# Side-chain swaps in a minibinder against Bordetella EnvC

The target was the murein hydrolase activator EnvC from Bordetella.

Target sequence, possibly a single domain of the protein: MRGAVIGRFGKAREGGGQWRGLFIRSDSGSPVKAIASGRVVFSEWMRGFGNLLIVDHGDAYLSIYGNNDSLLKQVGQAVDGGETIATVGNTGGNPESGLYFEIRHKGNPIDPLSWASLK

Starting minibinder sequence: QSPMEIFLSNPITRSFYYTAQIYFERYEDSSEKGRYTASELEKDIKRLFKQYKKMMVKEVNRTGTIASKIHLFLLKQYYGFLQKRIEELKKEE

Backbone model:
């Protein structure tokens, strides 16, 4: 992913609460890539997220990609790590275009940067 | 193995469980209070359930296993639980 991180896991966000993921500013239309292989389990608009894609990686890990302009995969499709699965937009109510990104384990949001170091 | 552990062992039922939780989180989000009603949540959960039920029925038809039939049964039971919870939310509004 390219762009400046302007929302960080665990930091306070506007409107109260904390970020449950990352928000990465990026130009609209930029490719959104899967972080690892998996299977698409959600590919629709969801209130508060905009156009939302969720990938199940097994072992109770999900990755969540929000604020997208377009969704390029349908539920049931397998994806490879690094495969383009969506395009950046501003559909989640954020005034800037960018990617909203979460990782969840057993339903609980975890710090995505901690996940990236687990290789 | 508990019924919840069985329910979450299948990728279809697991995905329904966690995705439904995300919808309920949107309903409870304080910045969205009053803009996302329990009736709208109900519509979204029902649509999600119909999608996942269809996938699980396909799995049952493809495999024919007792395990897949148990997963479909548990999916329906969990949906019933969510519907009862949504009915309570409607009363609280």
């Amino acid at each position: 992913m390219r762009g400046a991180v302007i929302g960080r896991f665990g930091k306070a966000r506007e409107g109260g609460g904390q970020w449950r993921g990352l928000f990465i500013r990026s130009d609209s239309g930029s490719p959104v890539k899967a972080i690892a292989s998996g299977r698409v389990v959600f590919s629709e608009w969801m209130r508060g997220f905009g156009n939302l894609l969720i990938v199940d990686h097994g072992d109770a890990y999900l990755s969540i990609y929000g604020n997208n302009d377009s969704l390029l995969k349908q539920v049931g499709q397998a994806v490879d790590g690094g495969e383009t699965i969506a395009t950046v937009g501003n559909t989640g109510g954020n005034p800037e275009s960018g990617l909203y990104f979460e990782i969840r384990h057993k339903g609980n949001p975890i710090d995505p940067l901690s996940w990236a170091s687990l290789k | 193995q508990s019924p919840m552990e069985i329910f979450l062992s299948n990728p279809i039922t697991r995905s329904f469980y966690y995705t439904a939780q995300i919808y309920f989180e949107r309903y409870e989000d304080s910045s969205e209070k009053g803009r996302y009603t329990a009736s709208e949540l109900e519509k979204d959960i029902k649509r999600l359930f119909k999608q996942y039920k269809k996938m699980m029925v396909k799995e049952v038809n493809r495999t024919g296993t007792i395990a897949s039939k148990i997963h479909l049964f548990l999916l329906k039971q969990y949906y019933g639980f969510l519907q009862k919870r949504i009915e309570e939310l409607k009363k609280e509004e």

Nothing here was measured in an experiment: the structures and the effects on binding are all computational predictions.

## S31F/L48I

The first variant combined two swaps. In the starting binder, Ser31 on helix 2 grazed the target's Gly15, while Leu48 on helix 3 rested against the target's Phe42.

The pair ranked lower than the start, which remained the running best. Phe31 made fuller contact with Gly15, but Ile48 left Phe42 and only brushed the target's Glu44. Either a bulky ring at position 31 or altered packing at position 48 could have been responsible.

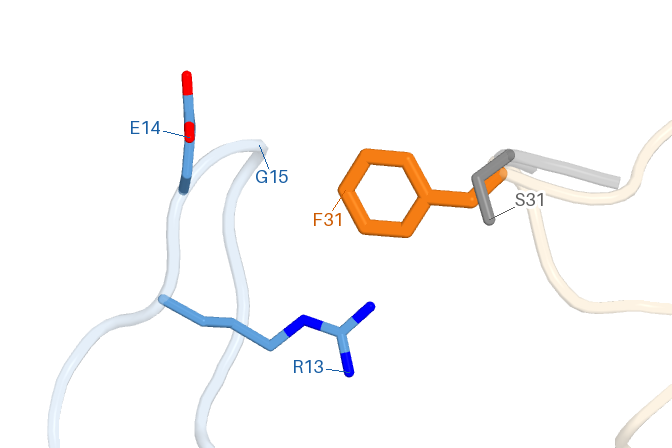
The S31F swap near the target's Arg13, Glu14 and Gly15, with the old side chain in gray, the new one in orange and target residues in blue. Only one of the repeated predictions is pictured each time, with dashes for its possible hydrogen bonds; a bond that most other predictions lack is treated as absent in the text.

## R14H

Arg14, on the binder's helix 2, formed a salt bridge with the target's Asp56. Replacing it with histidine was predicted to be strongly deleterious, and the swap was dropped.

The binder could no longer be placed reliably on the target, so there were no new contacts to read. Histidine is shorter than arginine and mostly uncharged at neutral pH, which makes loss of the salt bridge a plausible cause.

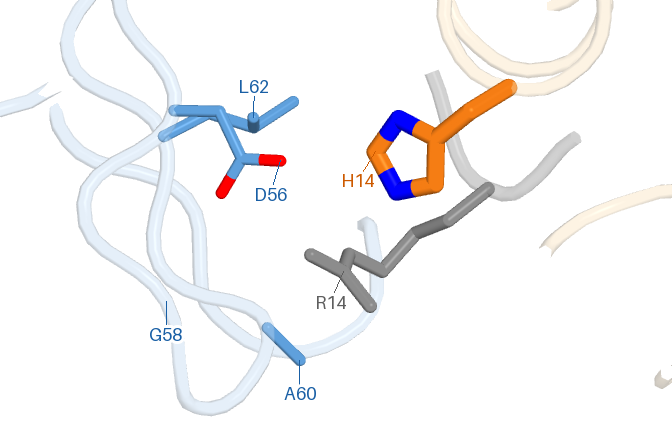
The R14H swap, with the target's Asp56, Gly58, Ala60 and Leu62.

## T19I

This swap put isoleucine in place of Thr19, a helix 2 residue that lay against the target's Phe42. The variant ranked far higher and became the running best.

Ile19 kept the Phe42 contact and also reached the neighboring Val41 on the same target strand. Threonine and isoleucine both branch close to the backbone, but isoleucine has an ethyl group where threonine has a hydroxyl. It probably suited this greasy patch by covering more of it without burying a polar group.

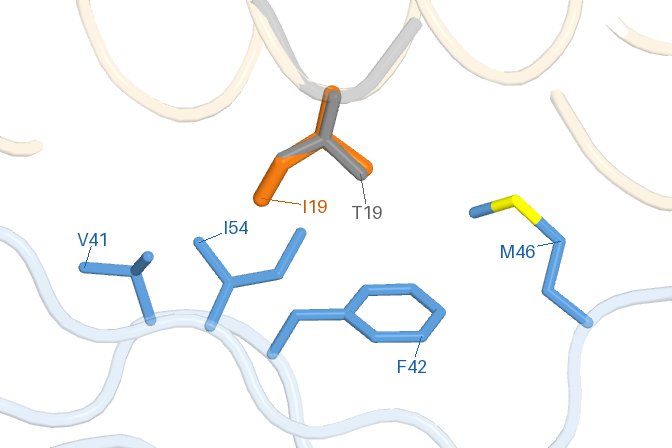
The T19I swap among the target's Val41, Phe42, Met46 and Ile54.

## I19E/R26N

Two helix 2 residues changed together. Ile19 sat on the target's Val41 and Phe42, while Arg26 leaned on the target's Met46 and Phe49, close to the positive charge of its Arg20.

The combination was predicted to be severely damaging, leaving the T19I design as the running best. No dependable bound arrangement emerged. Pressing a charged glutamate into a hydrophobic patch seems the likelier problem, although the shorter asparagine at position 26 may have contributed.

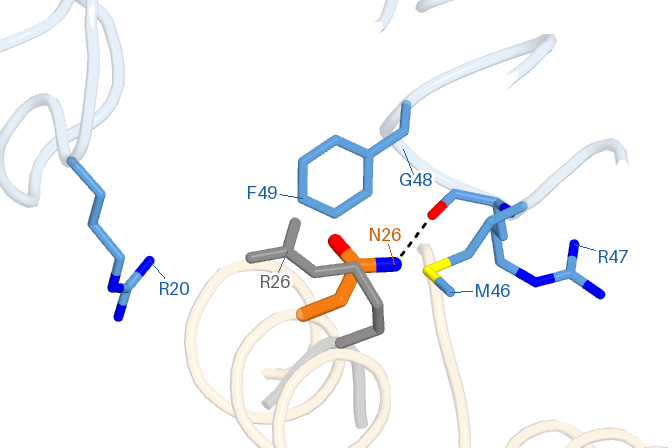
The R26N swap, with the target's Arg20, Met46, Arg47 and Phe49.

## I19M

Here Ile19, the binder's contact with Val41 and Phe42 of the target, became methionine. This variant ranked lower than the running best, so isoleucine stayed.

Met19 touched both of those residues and extended to the target's Ile54 as well, so lost contacts do not explain the result. One possibility is that a long, flexible chain gives up more freedom on binding, or fits less snugly, than a compact branched one.

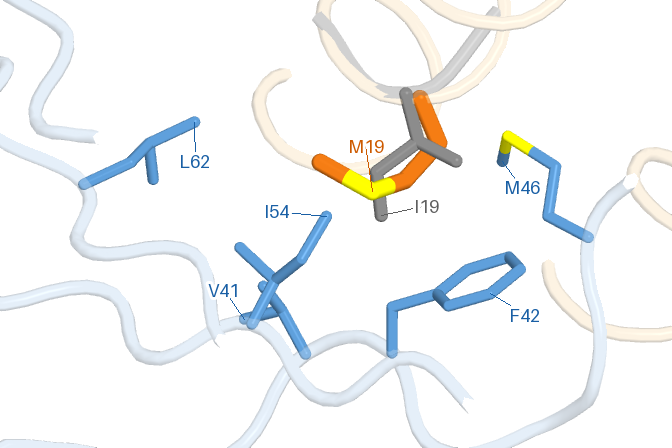
The I19M swap, with the target's Val41, Phe42, Met46, Ile54 and Leu62.

## E25P/R26G

Proline and glycine replaced adjacent residues in helix 2. Glu25 had formed salt bridges with the target's Arg20 and Arg104, and Arg26 had lain across the target's Met46 and Phe49.

The variant ranked far lower and was set aside. Neither new residue kept a lasting hold on the target. Elsewhere, the binder's Asp44 took over from Glu40 as partner to the target's Arg47, and the binder's Met55 lost touch with the target's Val75. Proline and glycine both tend to destabilize helices, so the swaps may have disturbed helix 2 besides removing its contacts.

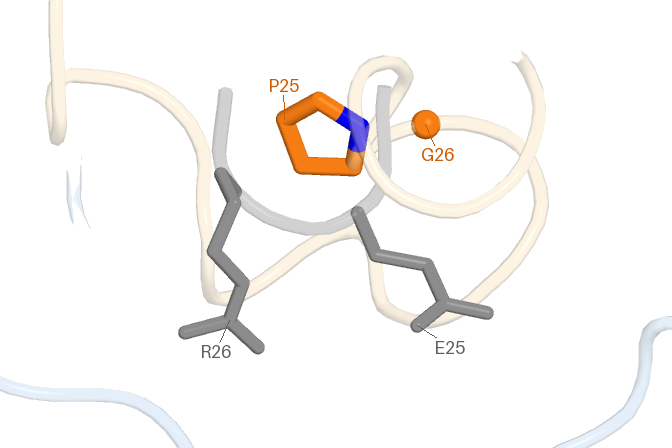
The E25P and R26G swaps, with the old binder laid onto the new pose and no target residue near enough to draw.

## Y18D

Tyr18 on helix 2 rested on Lys106 and Gly107 in a target loop. Exchanging it for aspartate was predicted to be neutral, and the running best kept its tyrosine.

Asp18 contacted the target's Leu62 instead, and the binder's Glu25 lost its salt bridge to the target's Arg20. That so different a side chain changed the ranking so little suggests that neither the ring nor that bridge was essential.

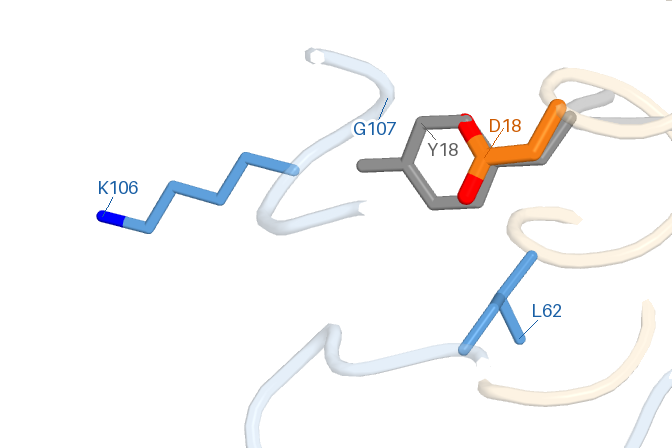
The Y18D swap beside the target's Leu62, Lys106 and Gly107.

## S15N/R26Q

This variant introduced two amide side chains into helix 2. Ser15 had touched the target's Val41, and Arg26 had contacted the target's Met46 and Phe49 while sitting near its Arg20.

Together the swaps were predicted to be beneficial, and both joined T19I in the running best. Asn15 stayed against Val41 and added a hydrogen bond to the target's Asp56. Gln26 gave up Met46 but retained Phe49, without placing a positive charge beside Arg20. The gain could reflect the new hydrogen bond, relief of charge repulsion, or both, since neither swap was tried alone.

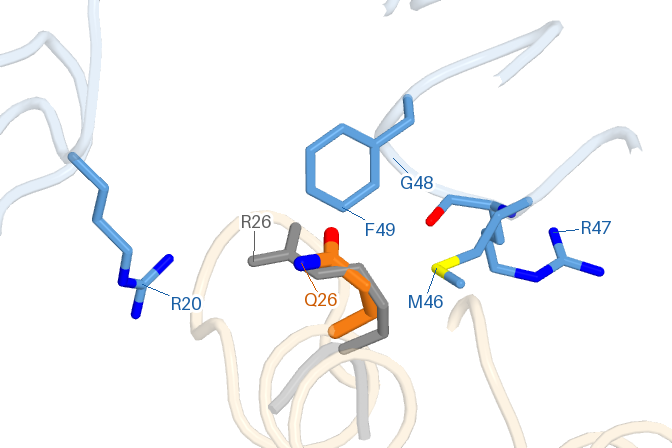
The R26Q swap, with the target's Arg20, Met46, Arg47 and Phe49.

## I86L

Ile86, on the binder's helix 4, had no persistent contact with the target. With leucine there, the design ranked about the same, and the swap was not kept.

Leu86 also stayed clear of the target. Trading one hydrophobic isomer for another away from the interface presumably disturbed little.

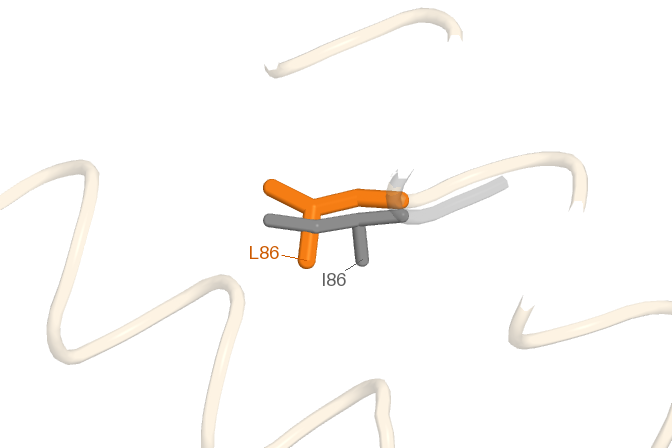
The I86L swap, with no target residue close enough to appear.

## I66L

The same exchange was made at Ile66, another helix 4 residue outside the interface. It was predicted to be tolerated, with no advantage to displace the running best.

Leucine found no partner on the target either, and the helix appeared to accommodate both shapes.

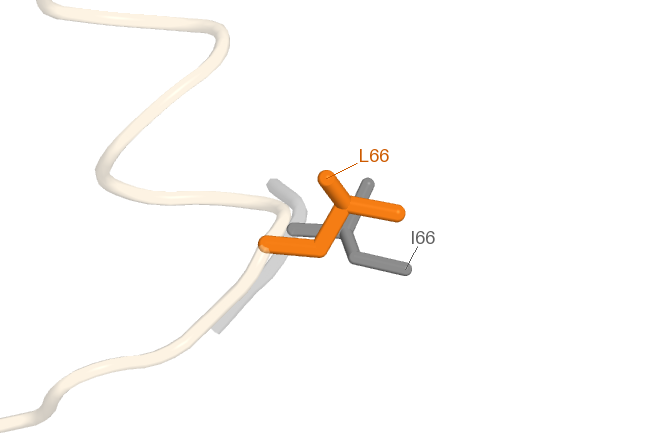
The I66L swap, with no target residue within drawing distance.

## M55L/T65S

Met55 on helix 3 sat against the target's Val75, whereas Thr65 lay in a binder loop with no regular target contact. Changing them to leucine and serine left the ranking essentially unchanged, and neither was carried forward.

Leu55 only skimmed Val75, and Ser65 remained out of contact. Close packing against Val75 therefore seemed to contribute little.

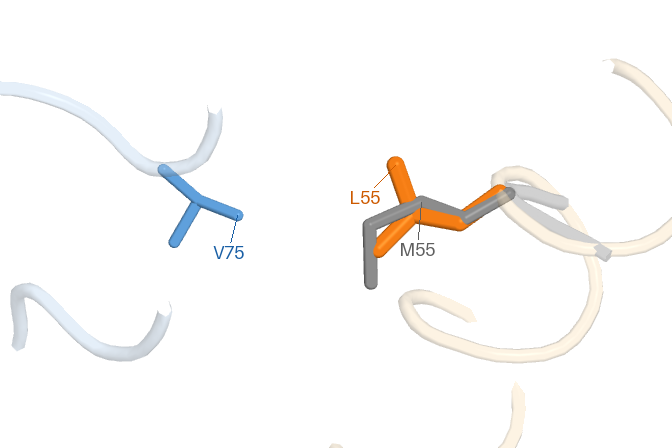
The M55L swap next to the target's Val75.

## F81K

Lysine replaced Phe81, a helix 4 residue that did not consistently touch the target. The variant ranked higher, and F81K was added to the running best.

Lys81 made no lasting target contact either, so the interface offers no direct explanation. Lysine favors helices and is comfortable in water, and it may have helped the binder's own fold or surface, but that is conjecture.

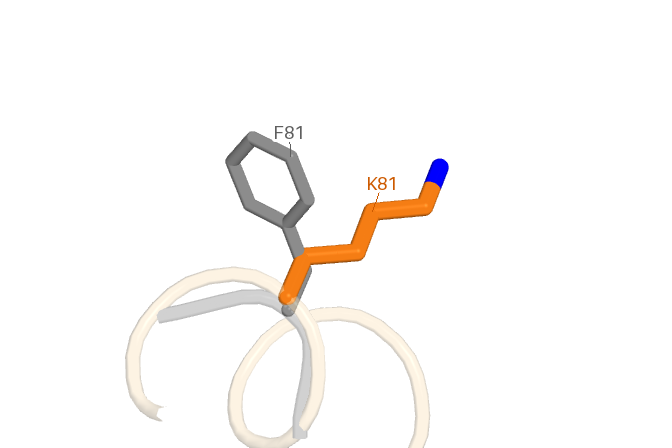
The F81K swap, with no target residue near enough to show.

## N15Y

In the running best, Asn15 on helix 2 was hydrogen-bonded to the target's Asp56. A tyrosine in its place was predicted to be highly damaging, so asparagine was retained.

Tyr15 still hydrogen-bonded to Asp56 and pressed against both it and the target's Val41, but the binder's Leu48 came away from the target's Phe42. Serine and asparagine had both fitted at position 15, which suggests that the large ring crowded the site and shifted the surrounding interface.

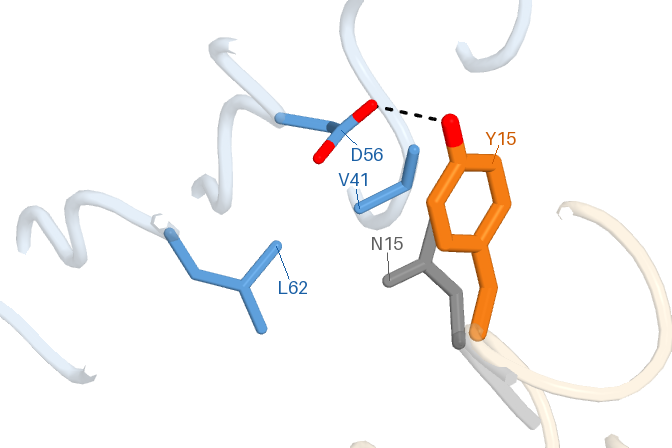
The N15Y swap, with the target's Val41, Asp56 and Leu62.

## E25W/Y36E

This pair removed a glutamate at one position and introduced one at another. Glu25 on helix 2 had formed a salt bridge with the target's Arg104, and Tyr36, in a binder loop, had lain against the target's Arg47.

The result ranked lower, and the running best stood. Trp25 contacted Arg104 and the target's Pro109, Glu36 touched Arg47 without forming a salt bridge, and the binder's Gln26 gained a hydrogen bond to that same Arg47's backbone. These contacts may not have made up for the lost charge pairing with Arg104, though removing the Tyr36 ring could also have mattered.

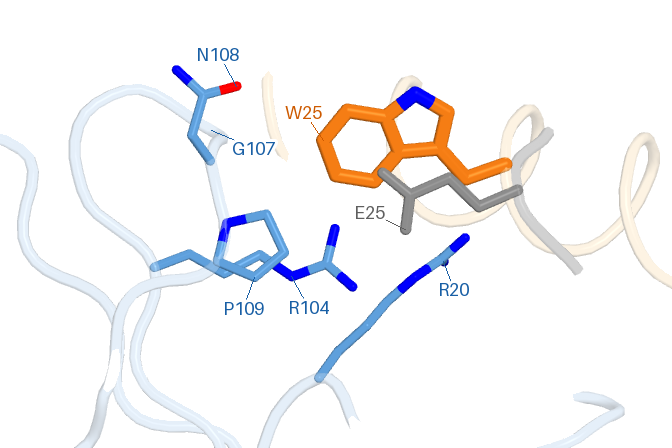
The E25W swap, with target residues including Arg20, Arg104 and Pro109.

## E40D

Glu40 on helix 3 formed a salt bridge with the target's Arg47. Shortening it to aspartate was predicted to be neutral, and glutamate stayed in the running best.

Asp40 carried the same charge but no longer reached the target consistently. The bridge was probably worth little, as is common where water competes for surface charges.

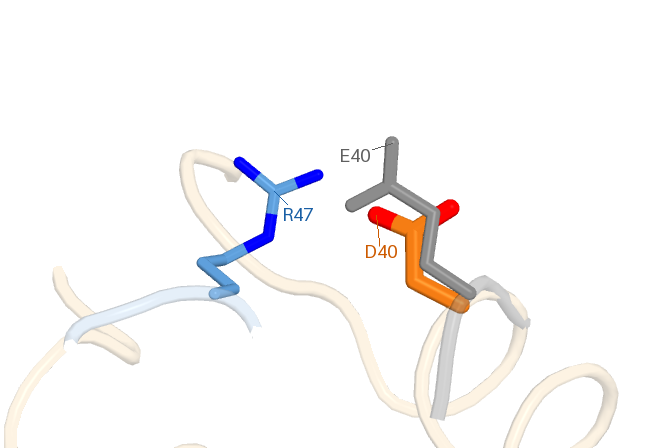
The E40D swap near the target's Arg47.

## L48V

Leu48 on helix 3, which rested on the target's Phe42, was trimmed to valine. The variant ranked about level with the running best and was not adopted.

Val48 made only glancing contact with Phe42. The binder's Ile19 also slipped off the target's Val41, while its Glu25 regained a salt bridge to the target's Arg20. These changes may have offset one another, or position 48 may simply be forgiving. The latter would point to S31F as the trouble in S31F/L48I, although both the side chain at 48 and the surrounding design differed.

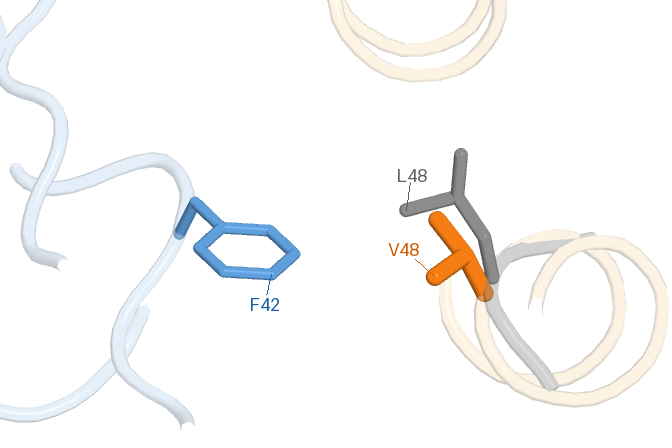
The L48V swap beside the target's Phe42.

## The best design: S15N/T19I/R26Q/F81K

The best design overall had this sequence: QSPMEIFLSNPITRNFYYIAQIYFEQYEDSSEKGRYTASELEKDIKRLFKQYKKMMVKEVNRTGTIASKIHLFLLKQYYGKLQKRIEELKKEE

It ranked far higher than the start, and its interface was predicted with confidence. Helix 2 supplied most of the contacts, supported by helix 3 and the loop residue Tyr36.

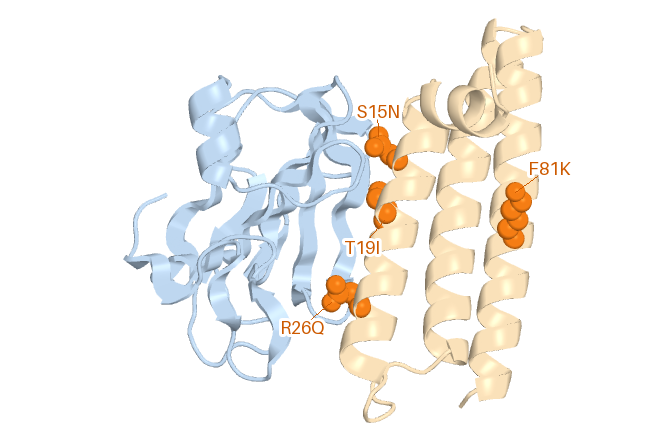
The whole final complex, with the target in pale blue, the binder in pale orange and side chains that differ from the start as orange spheres.

## What EnvC wants from a binder

The predictions favor a helix that lays nonpolar side chains across the target's Val41, Phe42, Met46 and Phe49. Binder position 19 gave the clearest lesson: compact, hydrophobic isoleucine outranked both threonine and methionine. The binder's Ile22 and Tyr23 covered more of this patch, though neither was varied.

Around the patch, the predictions favor polar residues matched to the target's charges. Asparagine at binder position 15, bonded to the target's Asp56, and uncharged glutamine at 26 were advantageous as a pair. Arginine was strongly preferred to histidine at 14 in the starting design, although its salt bridge was absent from the final interface. The binder's Glu25 paired with the target's Arg104, and both double swaps that removed it ranked lower. Other polar contacts went untested: binder Asp29 with target Arg20, binder Arg47 with target Glu44, and binder Tyr52 with the backbone of target Val41.

Binder positions 18, 40, 48 and 55 each tolerated a substitution, and lysine was favored over phenylalanine at 81 for reasons the contacts did not reveal. The predictions argue against a bulky ring at 15 and, on the less direct evidence of paired swaps, against a negative charge at 19 or proline and glycine at 25 and 26.